The target was an HTH arsR-type domain-containing protein from Actinomycetes.

Target sequence: MTMDDGIVLTEAARALLKALASDTRQQILMLFAGGTELTVGQVAERLELAQSAASTHLATLREGGVLTSRREWKTVYYRADRQRIGRALGDLQACLHACCPPADCSSDTCA

Starting minibinder sequence: SFWENLTRRALRGTGNFEATKASLAEDLYRHIRRMIRRARGRGPSPEEDEEVKKLALTIAAAIVAYAKNIVADAKDQ

Here is the predicted structure of the unmutated complex.
């Protein structure tokens, strides 16, 4: 669906939406509550996924700016990318407020 | 604001992730349908409506994740 009102999604917002357009990837993201860091193996174990499938999902989430990773020795740890998620949500908020604010559109600034 | 209301509900949500996501998605769905109606003079087609539902769910999931998992810890309500 495309908005033709002169407002376009930023690359950050578009990437976030694409990365989270999977129920499995949404479930994976919730594992990172409270700043939790997890490896591919830990994600695979918790969600009963093949390790290759978990690896692919985590890479997709990282590419979309949802997760970031760091390497410690030979192990890669993922965690939520707080800054990029927040930026993408701010962009979505701006898009959703463009001409129709909630509930009071007819009585408020939208007119 | 609408966005602030969604964020507060995501932070205060006592149900599981799916219940909180569904609640936020319903309000997002209504909001997006209203935007489409304003821009076009009528609501989305049946095919577009399905995509609006999927979009609403995706955005809701991101809001819940942001509120509970990333902004964290300080629930100063």
């Amino acid at each position: 669906m495309t908005m033709d009102d002169g407002i376009v999604l930023t690359e950050a917002a578009r990437a976030l939406l694409k990365a989270l357009a999977s129920d499995t990837r949404q479930q994976i993201l919730m594992l990172f509550a409270g700043g939790t860091e997890l490896t591919v193996g830990q994600v695979a174990e918790r969600l009963e996924l093949a390790q290759s499938a978990a690896s692919t999902h985590l890479a997709t989430l990282r590419e979309g700016g949802v997760l970031t990773s760091r390497r410690e020795w030979k192990t890669v740890y993922y965690r939520a990318d707080r800054q990029r998620i927040g930026r993408a949500l701010g962009d979505l908020q701006a898009c959703l407020h463009a001409c129709c604010p909630p509930a009071d559109c007819s009585s408020d600034t939208c007119a | 604001s609408f966005w602030e209301n969604l964020t507060r509900r995501a932070l205060r949500g006592t149900g599981n992730f799916e219940a909180t996501k569904a609640s936020l998605a319903e309000d997002l769905y209504r909001h997006i349908r209203r935007m489409i109606r304003r821009a076009r003079g009528r609501g989305p087609s049946p095919e577009e409506d399905e995509e609006v539902k999927k979009l609403a769910l995706t955005i809701a999931a991101a809001i819940v994740a942001y509120a509970k998992n990333i902004v964290a810890d300080a629930k100063d309500q």

All structures and outcomes described here came from computed predictions, not from measurements.

The first step introduced W3->H, I36->V, V52->M and N69->R into the binder. W3 had rested against target L89, L92, Q93 and L96, and N69 against target A33, while I36 and V52 had no steady partners. The variant was predicted to bind far worse, so the starting design remained the parent sequence. No reliable complex emerged. Losing a large ring from a leucine-rich surface was one plausible cause, though no mutation was tested alone.

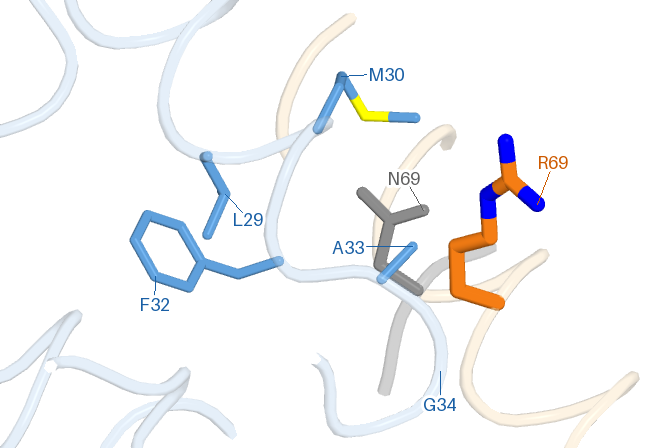
Binder N69->R, with the old side chain in gray, the new one in orange, and target L29, M30, F32, A33 and G34 in blue. Dashes in these pictures mark polar contacts in a single prediction; the text follows the consensus of the predictions, so the two can differ.

Step two combined R34->L, M35->F, T58->R and A65->K. R34 had grazed target C105, while M35 lay against target L96, T58 against target L17 and L20, and A65 against target L29. The predicted effect was strongly negative, and the binder could not be placed with confidence. Long, charged side chains at 58 and 65 may have been poorly suited to sites facing leucines.

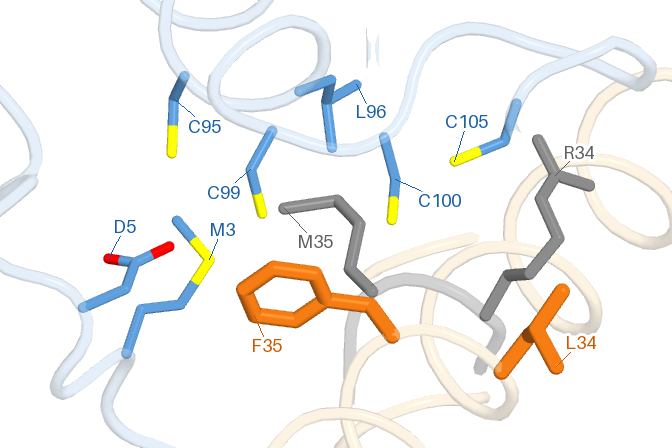
M35->F and R34->L, overlaid on the parent pose, with target C95, L96, C99 and C105.

Step three made K68->M and N69->F in the binder's third helix, where K68 had only brushed target G34 and N69 had touched target A33. This variant scored above the parent sequence and replaced it. M68 met target M30 and A33, and F69 reached across target L29, A33, A80, R82 and I85. Covering this largely nonpolar patch probably helped, although the two mutations could not be credited separately. Elsewhere, binder W3 lost its contact with target L92 and gained a hydrogen bond to target Q93.

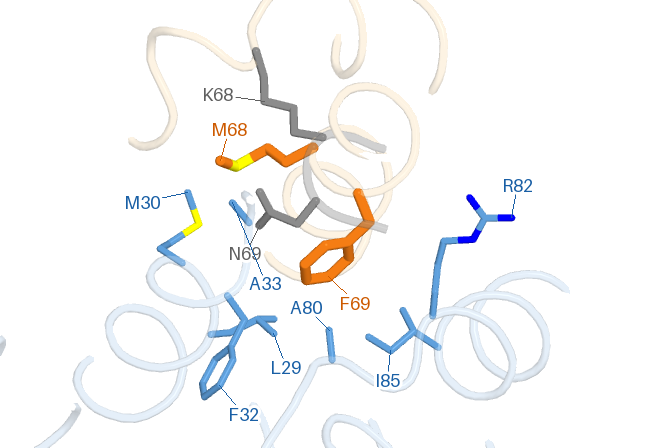
N69->F and K68->M with target L29, M30, A33, A80, R82 and I85.

In step four, E48->D shortened a third-helix side chain that had no steady target contact. The mutation was predicted to be tolerated, without a gain, and was not kept. D48 preserved the charge and only skimmed target M1, consistent with a peripheral role.

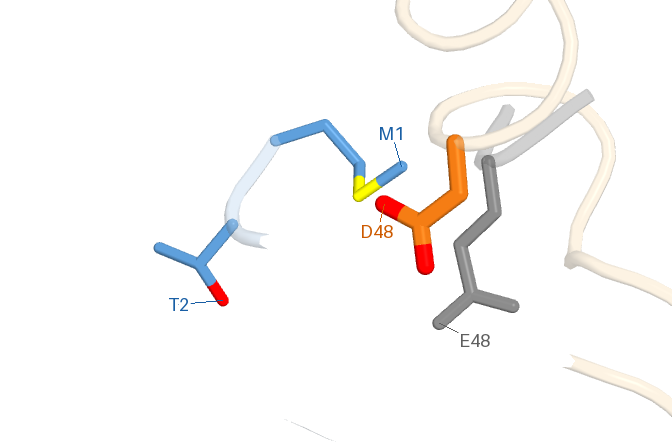
E48->D with target M1 and T2.

Step five brought together R38->W, A39->M, A61->S and I70->Y. R38 had hydrogen-bonded to the backbone of target C105 and leaned on C105 and C110, while A61 had touched target Q26. Neither A39 nor I70 had a steady partner in the parent sequence. The variant was predicted to bind more weakly and was set aside. W38 and M39 made only glancing contacts around target C99, Y70 stayed unengaged, and S61 formed a hydrogen bond to target Q26. The loss of the arginine's interactions may have outweighed that new bond.

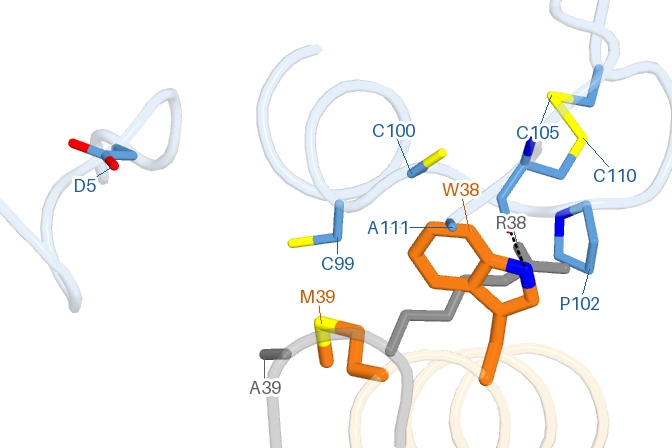
R38->W and A39->M with target C99, C100, C105 and C110.

Step six was the single mutation Y66->A, at a third-helix position that had lain against target I85, G86 and L89. It was predicted to be severely damaging. Alanine scarcely reached target I85 and L89, suggesting that the broad aromatic ring supplied packing along this target helix that a methyl group could not replace.

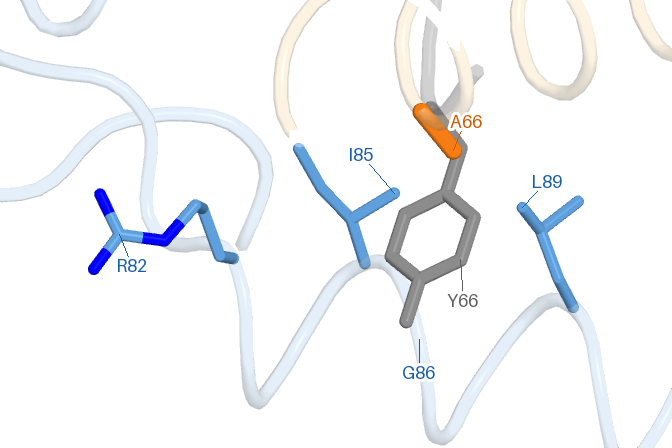
Y66->A with target R82, I85, G86 and L89.

Step seven made H31->M in the second helix, where histidine had both packed against target L96 and hydrogen-bonded to its backbone. The predicted effect was neutral, and the parent sequence stood. M31 lost the hydrogen bond but touched target L96 and C100, so added nonpolar contact may have compensated.

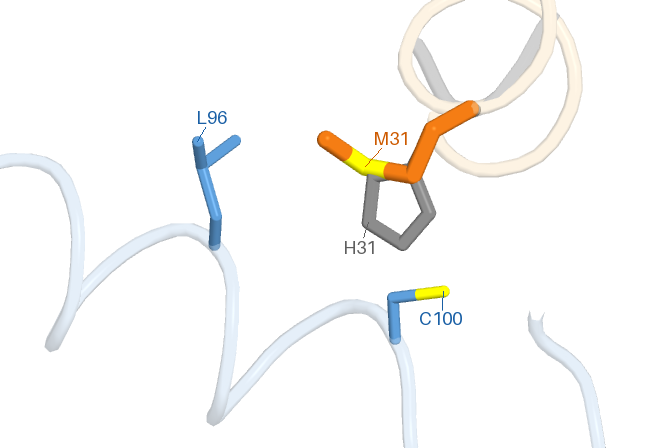
H31->M with target L96 and C100.

In step eight, I70->Q altered a residue that had touched target R82 and I85 in the starting design but had no steady partner in the parent sequence. The variant was predicted to bind better and was carried forward. Q70 made no lasting contact either, so its own interactions did not explain the gain. Farther away, binder M35 picked up target C95, and binder W3 regained target L92 while giving up its hydrogen bond to target Q93.

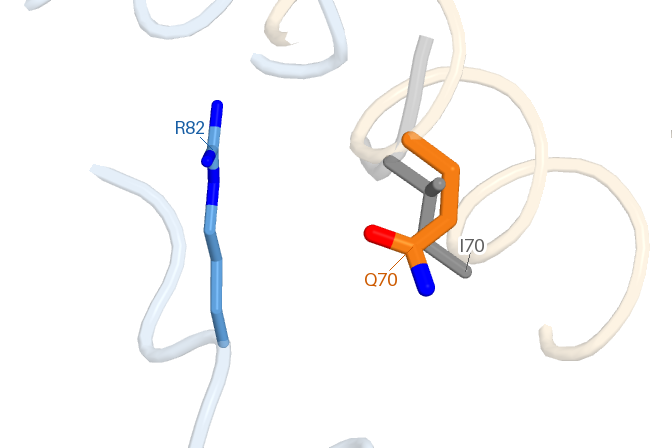
I70->Q with target R82.

Step nine paired L55->D with I59->L. The original residues, a turn apart on the third helix, had both pressed against target L17. The variant scored far below the parent sequence. D55 had no steady partner and L59 met target L92 instead, leaving target L17 without either contact. A carboxylate is a poor match for leucine and was the likelier cause, but the altered branching at 59 could also have mattered.

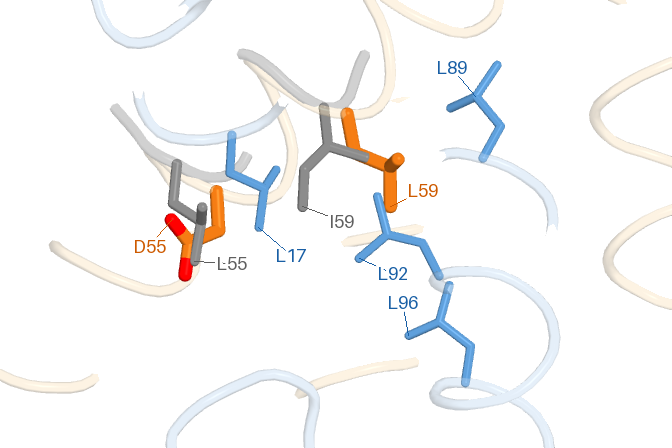
I59->L and L55->D with target L17, L89, L92 and L96.

Step ten comprised T14->V, A19->E, M35->Q and A39->R. Of the original residues, only M35 had steadily engaged the target, at C95 and L96. The combination was predicted to bind much more weakly. Q35 left those partners and merely grazed target C100, R39 settled against that same cysteine, and V14 and E19 found no partners. Exchanging methionine for a polar amide plausibly cost hydrophobic packing, though the other mutations may have contributed.

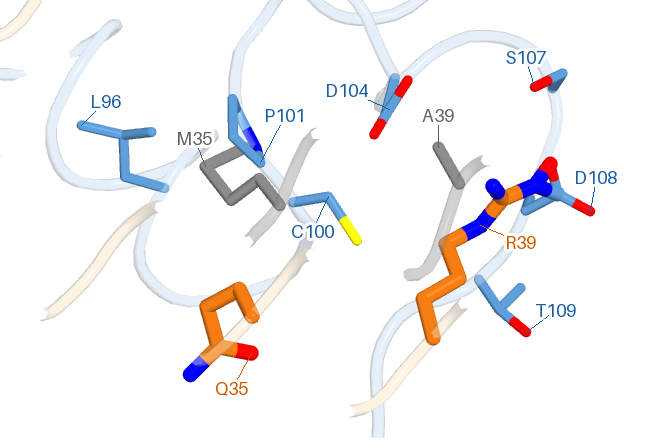
M35->Q and A39->R with target L96, C100, P101 and D104.

Step eleven, S1->K, changed the binder's first residue, which had no regular contact with the target. The predicted effect was negative. Lysine was similarly unengaged, and the only new interaction was a hydrogen bond from the backbone of binder F69 to target R82. The contacts offered no explanation for the decline.

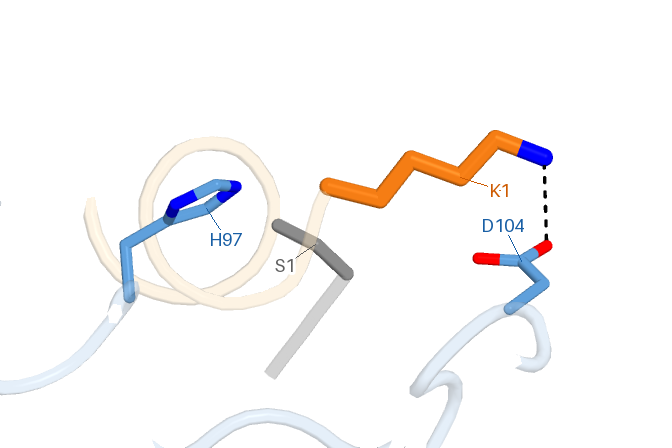
S1->K with target H97 and D104.

In step twelve, W3->T replaced the first-helix tryptophan that had spanned target L89, L92, Q93 and L96. The variant scored about level with the parent sequence, which was retained. T3 touched only target Q93, but binder T58 gained a hydrogen bond to target Q26 and binder A62 met target L89. Either these contacts made up the difference, or the tryptophan contributed less than its footprint suggested. This also cast doubt on the loss of the ring as the explanation for step one.

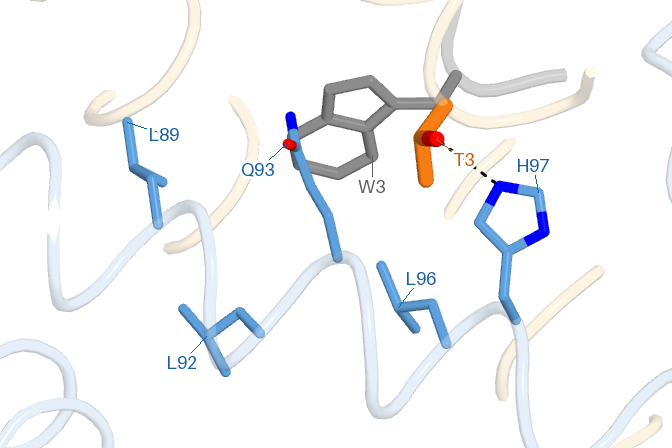
W3->T with target L89, L92, Q93, L96 and H97.

Step thirteen combined F17->L, L55->F, I59->M and A72->S. Binder F17 had touched target M30, L55 and I59 had shared target L17, and A72 had sat against target G34. The variant was predicted to bind far worse and gave no dependable binding arrangement. Crowding around target L17 was one possibility, since the replacements at 55 and 59 were still hydrophobic but differed in shape.

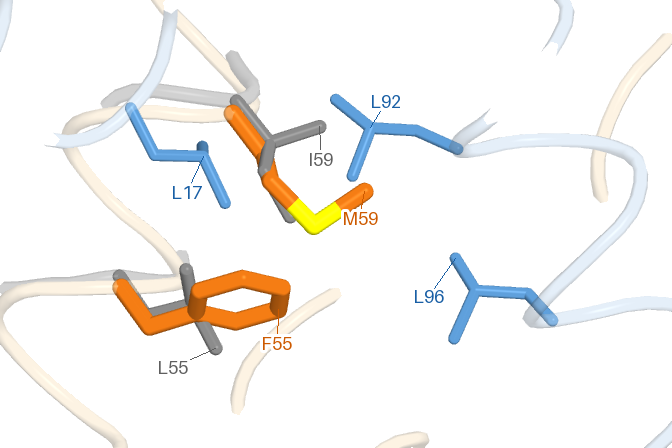
I59->M and L55->F with target L17, L92 and L96.

Step fourteen introduced S1->L, M35->H, L55->F and T58->M. S1 had lacked a steady partner, whereas M35 had contacted target C95 and L96, L55 target L17, and T58 target L17 and L20. This set was predicted to be highly damaging, and the binder's placement was again uncertain. L55->F recurred from the preceding step, which raised suspicion of a bulky ring there without establishing it as the cause.

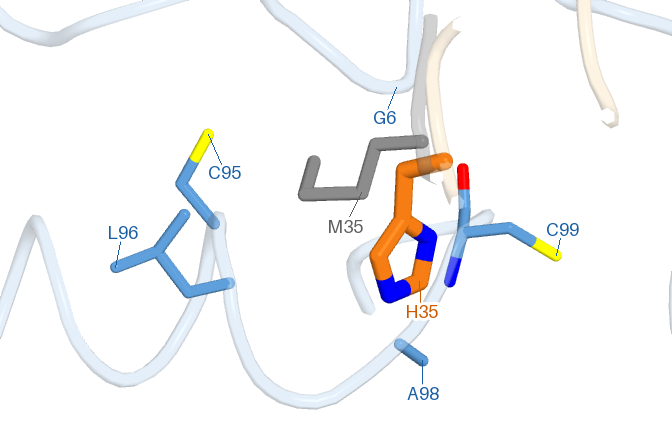
M35->H, overlaid on the parent pose, with target C95, L96, A98 and C99.

Step fifteen made F17->S, H31->Y, T58->I and F69->M. Binder F17 had touched target M30, H31 had packed against and hydrogen-bonded to target L96, T58 had met target L17 and L20, and F69 had covered target A33, A80, R82 and I85. The variant was predicted to bind more tightly and became the parent sequence.

The binder shifted on the target. S17 had no steady contact, Y31 preserved the histidine's interactions, and I58 added target A21 to the two leucines. M69 kept the phenylalanine's partners and formed a backbone-to-backbone hydrogen bond with target A33. Binder A62, V64 and Y66 also gained contacts with target L89, M30 and R82, respectively, while a few others lapsed, including that of binder I59 with target L17. Isoleucine may have suited its nonpolar surroundings better than threonine, and flexible methionine may have let the helix settle, but neither effect was isolated.

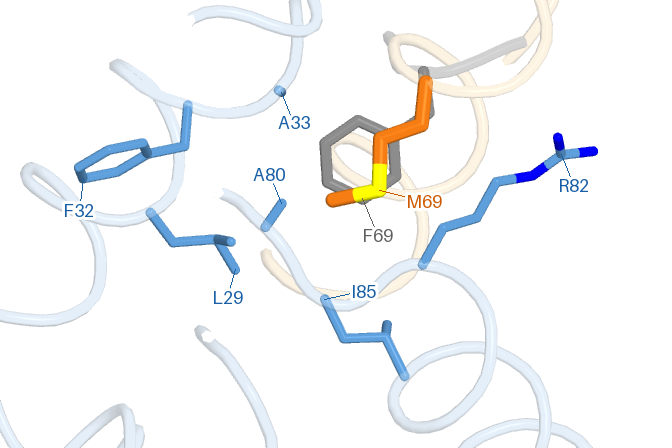
F69->M with target L29, F32, A33, A80, R82 and I85.

Step sixteen applied I58->T and M69->F, restoring two earlier residues. I58 had contacted target L17, L20 and A21, and M69 had occupied the patch around target A33 and I85. The predicted effect was strongly negative. T58 hydrogen-bonded to the backbone of target L20 but lost target A21, while F69 kept the packing partners without the backbone bond to target A33. At least one of I58 and M69 therefore appeared important in this sequence.

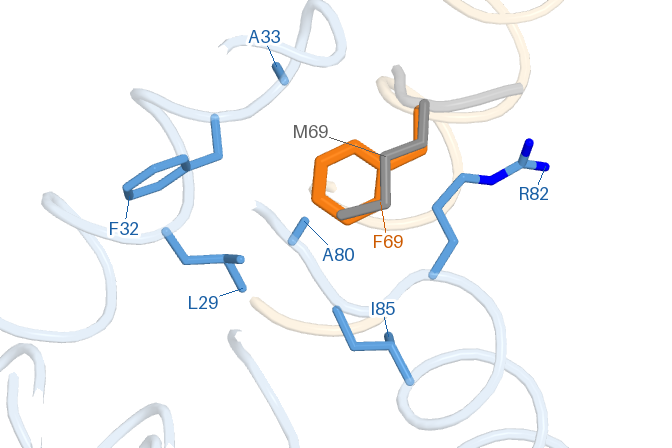
M69->F with target A33, A80, R82 and I85.

Step seventeen paired S17->F with M69->F. Binder S17 had been unengaged, whereas M69 had packed against target A33, A80, R82 and I85. The variant scored far below the parent sequence. Binder F17 returned to target M30, binder V64 lost its contact with that residue, and the backbone bond to target A33 again disappeared. Because this step and the previous one shared M69->F, a preference for methionine was the simplest reading, although each included a second mutation.

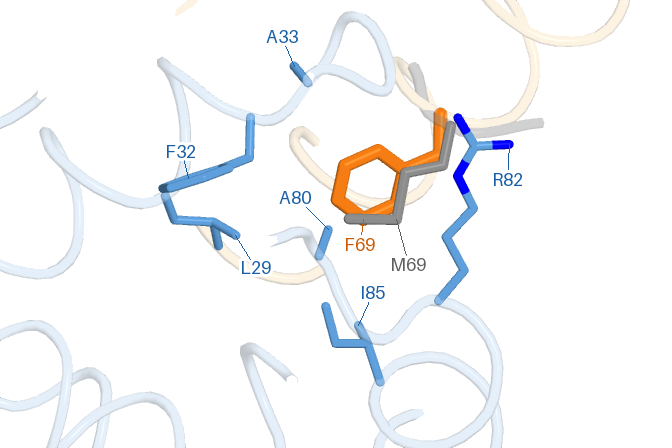
M69->F with target L29, F32, A33, A80, R82 and I85.

The best design overall was the variant from step fifteen, carrying F17->S, H31->Y, T58->I, K68->M, N69->M and I70->Q. It was predicted to bind far better than the starting design, with a confidently modelled interface.

Final sequence: SFWENLTRRALRGTGNSEATKASLAEDLYRYIRRMIRRARGRGPSPEEDEEVKKLALIIAAAIVAYAMMQVADAKDQ

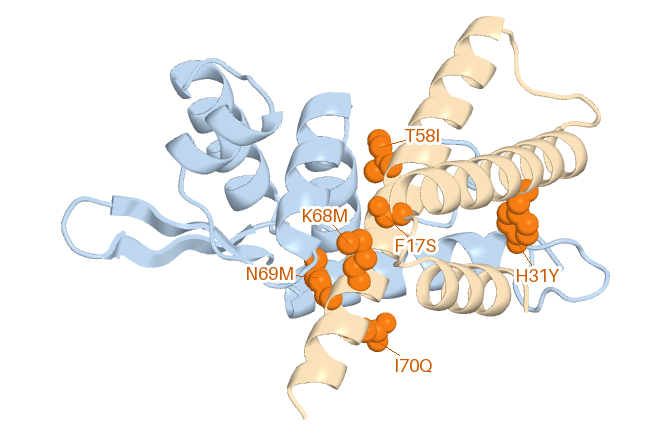
The whole final complex, with the target in pale blue, the binder in pale orange, and side chains that differ from the start as orange spheres.

Taken together, the predictions favored a binder whose third helix presented a largely hydrophobic face to the target. Aliphatic residues at binder 55 and 58 met the region around target L17, and small alanines at 61, 62 and 65 lay against target Q26, L89 and L29. A large ring at binder 66, facing target I85 and L89, had the clearest support from a single mutation. Nonpolar side chains at binder 68 and 69 covered the area around target A33, with methionine apparently preferred at 69. On the second helix, methionine at 35 and tyrosine at 31 engaged target L96, though 31 also accepted histidine or methionine. Binder position 3 tolerated a much smaller residue, and glutamine was favored over isoleucine at 70 for reasons that remained unclear.

The predictions argued against trimming binder 66 to alanine or placing lysine at position 1. Less certainly, because the mutations came in groups, they also disfavored charge at binder 55, 58, 65 or 69, an aromatic ring at 55, and polar or aromatic replacements for methionine at 35.